Q: The target is 50S ribosomal protein L6, or possibly one domain of it: MKSIQITNQLVKIPSKIHVSLENSNLIFTGPLGKISLDLKKHDTLGECFFAIEPNAPTGQLLNISTTQPKGKILLNSLTSLISQYFTGLSQGFLVTLECIGIGYKVQLVKNILQLKVGFSHGVDFIVPTDVQVFLPKANTICLFGIDKKRLYQIAAQLQSLKVPDSYKGKGLKLAHTKLSLKEGKKK

The starting minibinder is: DEFEEFLKYLLEQGDDEEKEIYKEAYEAVLKLEEEEDLDFEEMVNAFMRFVRKEFAKRNGFEYDPDEQ

Predicted structure:
């Protein structure tokens, strides 16, 4: 009789984050919101198993395991995604875009982001309700939210906008800075 | 002030403890800004570092400043 090999990964659940499993959904609740992971969509063959375990002295661990060789690829993918959810729910992600080009301006009117060059008519972008936008400078757009992939998706949509009188090499450029406790450009 | 708007956004969410910590973090970052010229991203990063530290402390977790 062959022994069953179990492959697992343990992910530390941050403070103030609660994880539950309901009807094939992993539900993550944290200070900045709630994310639901649909296991019927992400693990259609039921290759991975999830358990919430104590982590002495006070915390919890999410144990993600599989008994199937091909389940290891999915286990790694889910572990990475869940770790990203933990970061987003506890501290969020900030994606910064800079408008490259003299005379380019950005402004926000309610939920509409307007990109203008001088006095010409600009391009309007309707901001999704799941993302918060800040404009610290006239040439800077900051996107804040809990879903990193969603933030970069919106950033790509912004970069694809056709602003009047724009040229190749001008437009919106990502200023890649992780939202983390390690800030490398000053201390 | 976009950093004040950031605080207002967070205060629309969260429980009473979270709101208290957000207000404390805001004041701590403003004090830090008196000594340094911080841009918006730097202020948000410092803010969330304070918040994560306070959540860990109040819930008995170890705080790791290098953890992602």
């Amino acid at each position: 009789m062959k022994s069953i090999q179990i492959t697992n990964q343990l992910v530390k659940i941050p403070s103030k984050i609660h994880v539950s499993l309901e009807n094939s959904n992993l539900i993550f609740t944290g200070p900045l919101g709630k994310i639901s992971l649909d296991l019927k969509k992400h693990d259609t063959l039921g290759e991975c198993f999830f358990a919430i375990e104590p982590n002495a002295p006070t915390g919890q661990l999410l144990n993600i395991s599989t008994t199937q060789p091909k389940g290891k690829i999915l286990l790694n993918s889910l572990t990475s995604l869940i770790s990203q959810y933990f970061t987003g729910l506890s501290q969020g992600f900030l994606v910064t875009l800079e408008c490259i080009g003299i005379g380019y301006k950005v402004q926000l009117v309610k939920n509409i982001l307007q990109l203008k060059v001088g006095f010409s008519h600009g391009v309007d972008f309707i901001v999704p309700t799941d993302v918060q936008v800040f404009l610290p400078k006239a040439n800077t757009i900051c996107l804040f939210g809990i879903d990193k992939k969603r933030l970069y998706q919106i950033a790509a949509q912004l970069q694809s906008l056709k602003v009047p009188d724009s040229y190749k090499g001008k437009g919106l450029k990502l200023a890649h800075t992780k939202l983390s406790l390690k800030e490398g450009k000053k201390k | 002030d976009e950093f004040e708007e950031f605080l207002k956004y967070l205060l629309e969410q969260g429980d009473d403890e979270e709101k208290e910590i957000y207000k404390e973090a805001y004041e701590a970052v403003l004090k830090l800004e008196e000594e340094e010229d911080l841009d918006f991203e730097e202020m948000v990063n410092a803010f969330m570092r304070f918040v994560r530290k306070e959540f860990a402390k109040r819930n008995g977790f170890e705080y790791d400043p290098d953890e992602q």

Where does it sit?

A: It covers target strands bearing Leu94, Phe134 and Phe144, and reaches the loops around target Lys16 and Pro31. All structures and binding effects here are computed predictions, not experimental findings.

Q: The first round is Gly14Phe/Glu18Leu/Asp39Glu. Of these binder residues, only Glu18 has steady contacts, lying against target Pro31 and salt-bridging Lys16. Does predicted binding weaken or strengthen?

A: It weakens greatly, and no reliable pose emerges. Losing the salt bridge may contribute, but the substitutions cannot be separated.

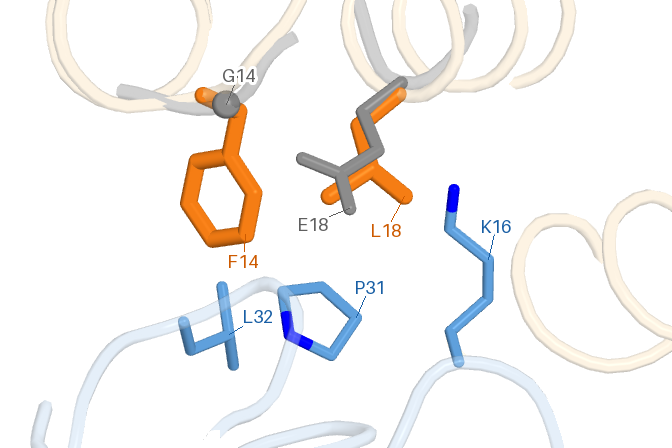
Glu18Leu and Gly14Phe overlaid on the baseline pose, with old side chains gray, new ones orange, and target Lys16, Pro31 and Leu32 blue. Dashes in these pictures mark polar contacts in a single prediction; the discussion ignores those that don't recur across predictions.

Q: Binder Gln13 grazes target Leu32. Does Gln13Lys give better predicted affinity than the baseline?

A: Yes, better, and it joins the baseline. Lys13 rests against target Leu32, probably because its long hydrocarbon stem suits that nonpolar side chain.

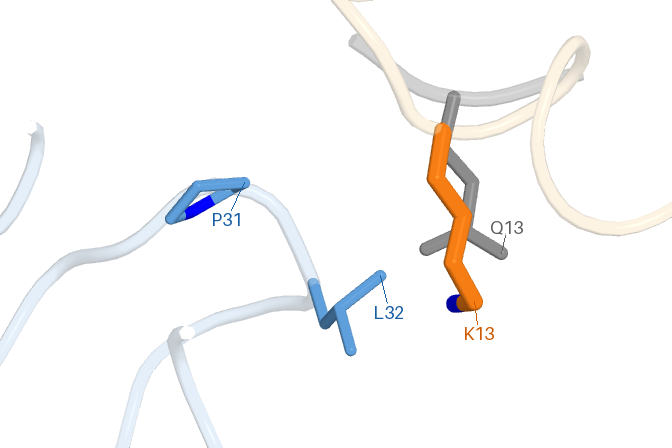
Gln13Lys beside target Pro31 and Leu32.

Q: Binder Glu2 hydrogen-bonds to the target's Leu135 backbone, Phe6 meets target Phe134 and Phe144, and Glu18 pairs with target Lys16. Does modelled binding rise after Glu2Asp/Phe6Leu/Glu18Gln?

A: No, it falls steeply, leaving the placement uncertain. Shorter reach, a missing ring and a lost charge could each matter.

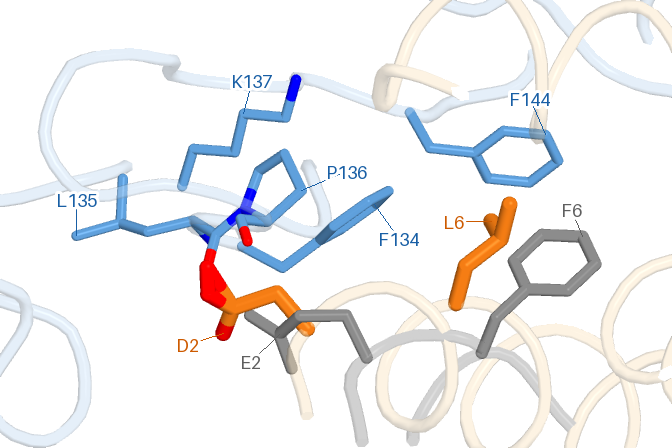
Glu2Asp and Phe6Leu near target Phe134, Leu135, Pro136 and Phe144.

Q: Binder Glu41 leans on target Leu94 and hydrogen-bonds to Thr96. Is Glu41Asp predicted to make the binder stickier?

A: No, far less sticky. Asp41 only brushes target Leu94, Thr96 and Thr177. Being one carbon shorter, it apparently cannot make the hydrogen bond.

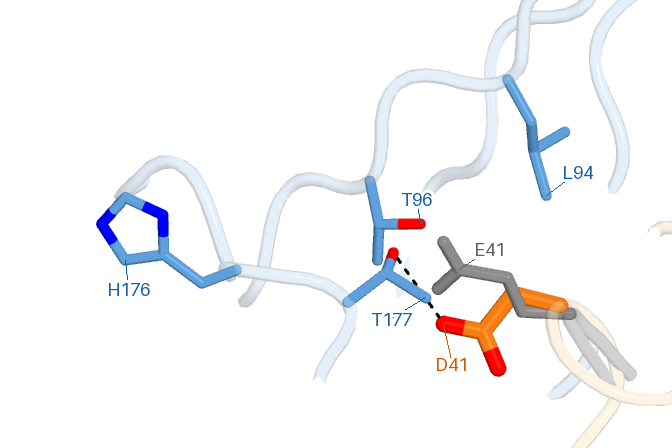
Glu41Asp with target Leu94, Thr96 and Thr177.

Q: Phe6Glu replaces the ring lying against target Phe134 and Phe144. Does computed binding weaken or strengthen?

A: It weakens sharply, with no dependable pose. A carboxylate is probably costly to bury against two aromatic rings.

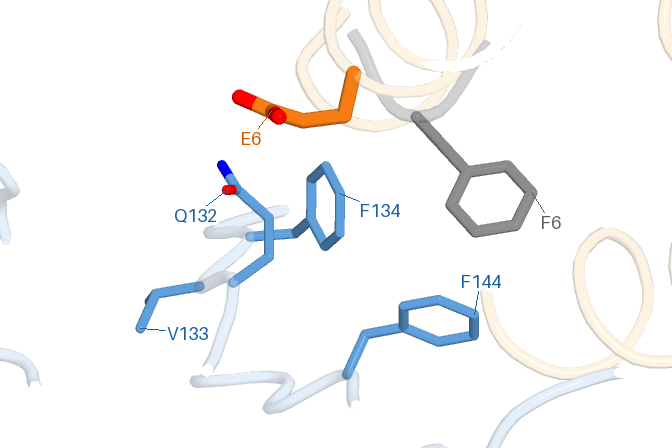
Phe6Glu overlaid on the baseline pose near target Phe134 and Phe144.

Q: Binder Glu17 forms a salt bridge with target Lys16. Does Glu17Thr improve predicted affinity?

A: No, affinity is poorer. Thr17 makes no lasting contact, and binder Phe61 loses touch with target Ser15. The missing charge pair is the likely cause.

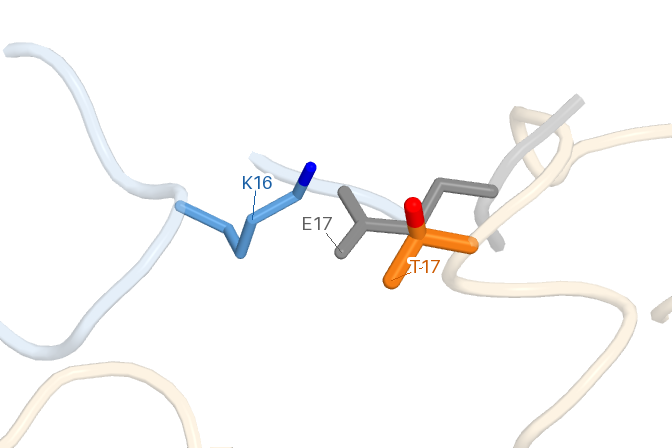
Glu17Thr beside target Lys16.

Q: Take binder Glu41 again, with its contacts to target Leu94 and Thr96. Is binding expected to rise after Glu41Thr?

A: No, it falls. Thr41 keeps both the packing and the hydrogen bond, while binder Leu10 gains target Phe144 and binder Phe61 loses target Gly59. These contacts do not clearly explain the decline.

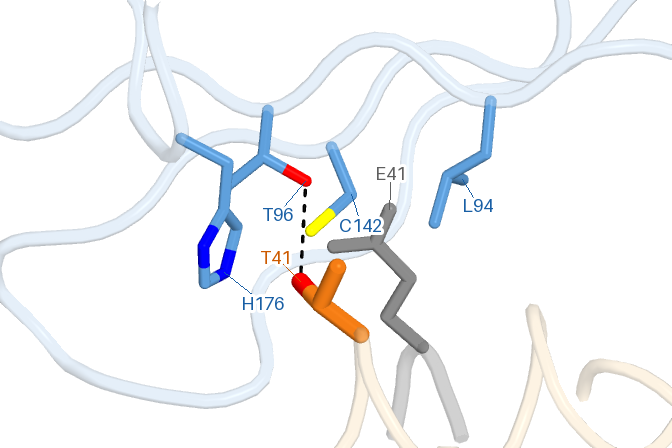
Glu41Thr with target Leu94, Thr96, Cys142 and His176.

Q: Binder Asp15 and Glu17 pair with target Lys16, while Phe40 nestles among target Leu94, Phe134, Pro136 and Cys142. Does Asp15Pro/Glu17Gln/Phe40Tyr make the modelled binder stickier?

A: No, much less sticky, and its position is unresolved. Removing two acids may hurt, as may putting a hydroxyl into nonpolar surroundings.

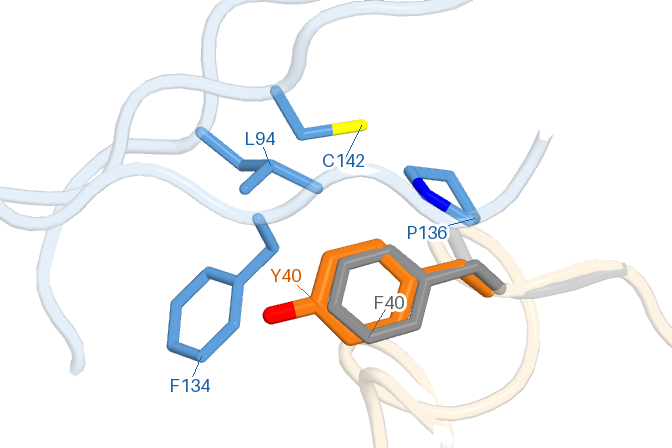
Phe40Tyr overlaid on the baseline pose among target Leu94, Phe134, Pro136 and Cys142.

Q: Binder Phe6 and Tyr9 cover target Phe134 and Phe144, and Val44 touches target Leu94. Does Phe6Thr/Tyr9Leu/Val44Glu weaken or strengthen predicted binding?

A: It weakens severely, without a trustworthy pose. Removing two rings while adding a charge plausibly spoils the hydrophobic face.

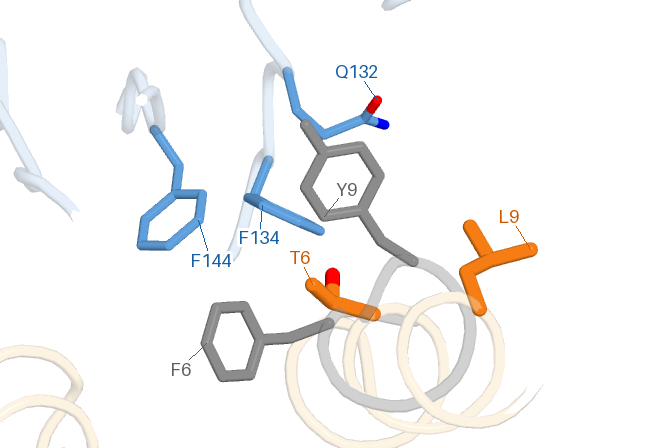
Phe6Thr and Tyr9Leu overlaid on the baseline pose near target Gln132, Phe134 and Phe144.

Q: Binder Glu41 bonds to target Thr96, Arg52 skims target Gln91, and Phe61 meets target Pro14, Ser15 and Gly59. Does Glu41Arg/Arg52Val/Phe61His give better computed affinity?

A: No, far poorer, and no clear binding arrangement appears. The charge reversal at position 41 is one possible cause, though it is not isolated.

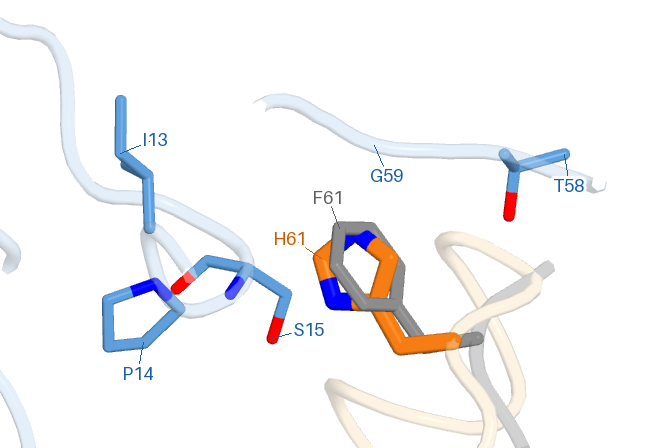
Phe61His overlaid on the baseline pose near target Pro14, Ser15 and Gly59.

Q: Binder Glu2 lies along target Phe134, Leu135 and Pro136, Glu17 pairs with target Lys16, and Phe61 sits by target Pro14. Does predicted binding rise after Glu2Asp/Glu17Val/Phe61Met?

A: No, it falls a long way. The pose shifts: Asp2 loses the backbone hydrogen bond, Val17 hardly reaches target Lys16, and Met61 meets target Lys12. Binder Asp15 also loses its salt bridge. New contacts from binder Leu10 and Tyr22 to target Leu32 apparently cannot compensate.

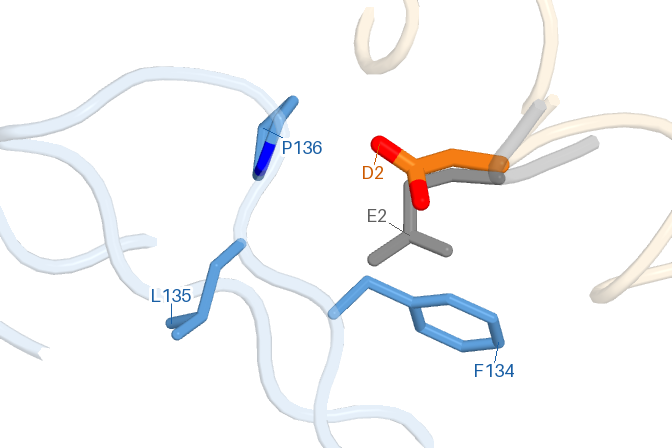
Glu2Asp beside target Phe134, Leu135 and Pro136.

Q: Binder Lys13 rests on target Leu32. Is Lys13Tyr expected to make the binder stickier?

A: No, far less sticky, with no convincing placement. A bulky, rigid ring may not fit where a flexible chain does.

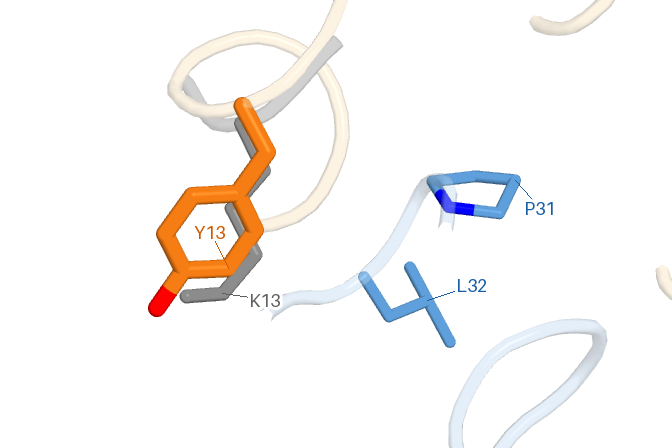
Lys13Tyr overlaid on the baseline pose near target Pro31 and Leu32.

Q: Phe6Met changes the binder's contact with target Phe134 and Phe144. Does modelled binding weaken or strengthen?

A: It weakens greatly, and the pose is uncertain. Since nonpolar methionine fares badly just as glutamate does, this position seems to need the ring's shape as well as its hydrophobicity.

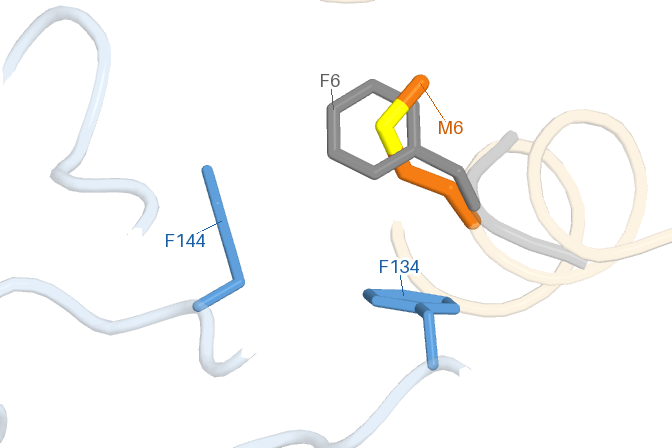
Phe6Met overlaid on the baseline pose against target Phe134 and Phe144.

Q: Binder Phe55 touches target Lys16 and Pro31, Phe61 touches target Pro14, Ser15 and Gly59, and Glu62 has no steady partner. Does Phe55Arg/Phe61Glu/Glu62Pro give better predicted affinity?

A: Yes, better, and all three enter the baseline. Arg55 stays against target Pro31 and adds a hydrogen bond to the Ser90 backbone. Glu61 only grazes target Ser15 and Thr58, and Pro62 has no lasting contact. The new bond may help, and proline may stiffen the loop, but no substitution can be credited alone.

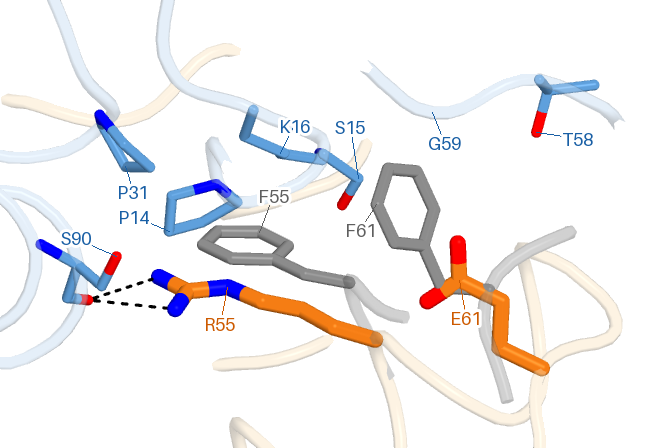
Phe55Arg and Phe61Glu with target Ser15, Lys16, Pro31, Thr58 and Ser90.

Q: Binder Tyr9 lies on target Gln132, Phe134 and Phe144. Target Gln91 touches binder Met48 and hydrogen-bonds to Arg52. Does computed binding rise after Tyr9Glu/Met48Tyr/Arg52Asn?

A: No, it drops heavily, with no reliable pose. Charge beside the aromatic patch could be responsible, as could disruption around target Gln91.

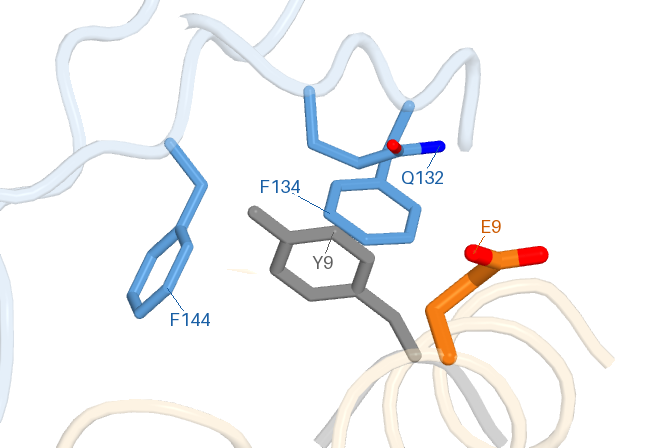
Tyr9Glu overlaid on the baseline pose near target Gln132, Phe134 and Phe144.

Q: Binder Glu35 and Phe50 lack steady target contacts, while Glu41 engages target Leu94 and Thr96. Is Glu35Arg/Glu41Asp/Phe50Tyr predicted to be stickier?

A: No, about equally sticky, so the baseline stands. Asp41 again loses the hydrogen bond, but binder Asp39 gains a salt bridge to target Lys137. That bridge, or the changed background, may offset a substitution that is costly alone.

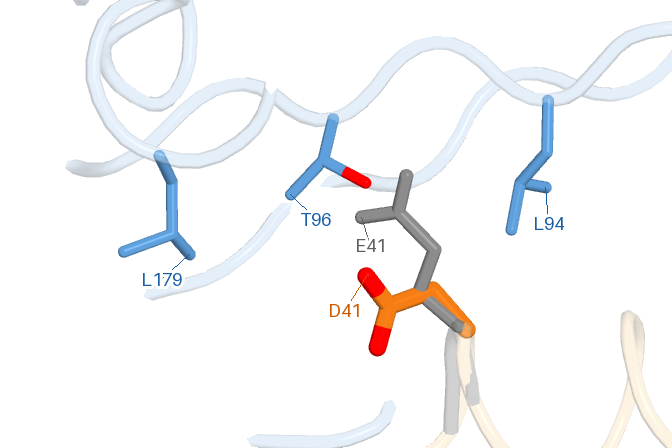
Glu41Asp with target Leu94, Thr96 and Leu179.

Q: Binder Asn45 has no consistent target contact. Does Asn45His weaken or strengthen predicted binding?

A: Neither; it is about steady, and the baseline keeps asparagine. His45 also finds no partner, which probably explains the indifference.

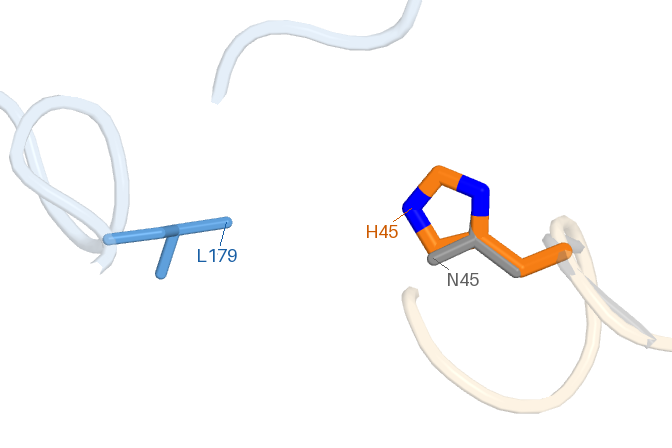
Asn45His near target Leu179.

Q: Binder Glu2 bonds to the target's Leu135 backbone, Leu10 brushes target Leu32 and Phe144, and Glu18 pairs with target Lys16. Does Glu2Lys/Leu10Phe/Glu18Arg give better modelled affinity?

A: No, much poorer, and the binder cannot be placed with confidence. Arg18 may repel target Lys16, Lys2 may forfeit the backbone bond, and Phe10 may crowd the interface.

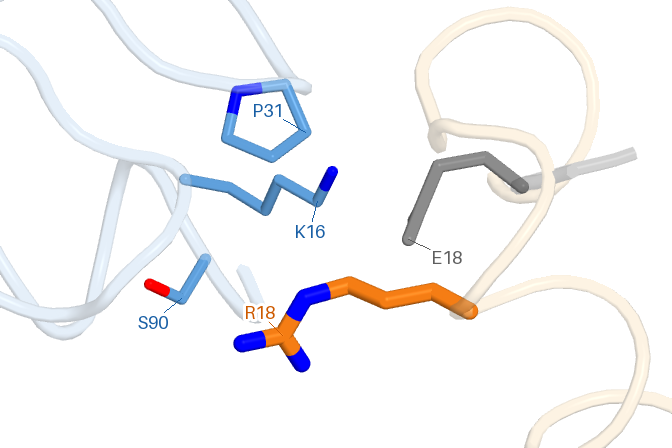
Glu18Arg near target Lys16, Pro31 and Ser90.

Q: Which design is best overall?

A: The one carrying Gln13Lys/Phe55Arg/Phe61Glu/Glu62Pro, which has a confidently modelled interface and far better predicted binding than the start: DEFEEFLKYLLEKGDDEEKEIYKEAYEAVLKLEEEEDLDFEEMVNAFMRFVRKERAKRNGEPYDPDEQ

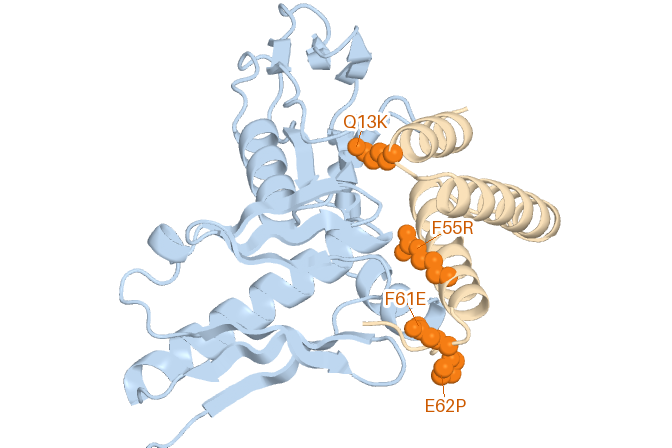
The final complex, with the target pale blue, the binder pale orange and side chains that differ from the start as orange spheres.

Q: What does this target want from a binder?

A: The predictions favor aromatic rings at binder Phe6, Tyr9 and Phe40 over the hydrophobic patch around target Phe134, with Val44 against target Leu94. The evidence is most direct for Phe6. Around that patch they favor long polar side chains: binder Glu2 for the target's Leu135 backbone, Glu41 for its Thr96, and Glu17 and Glu18 for its Lys16. Flexible Lys13 suits target Leu32, binder Met48 and Arg52 engage target Gln91, and Arg55, supported only as part of a combined change, reaches the target's Ser90 backbone.

They disfavor replacing the Phe6 ring with an acid or even a flexible nonpolar chain, putting tyrosine at binder position 13, removing the acids facing target Lys16, and shortening binder Glu41 without compensation elsewhere.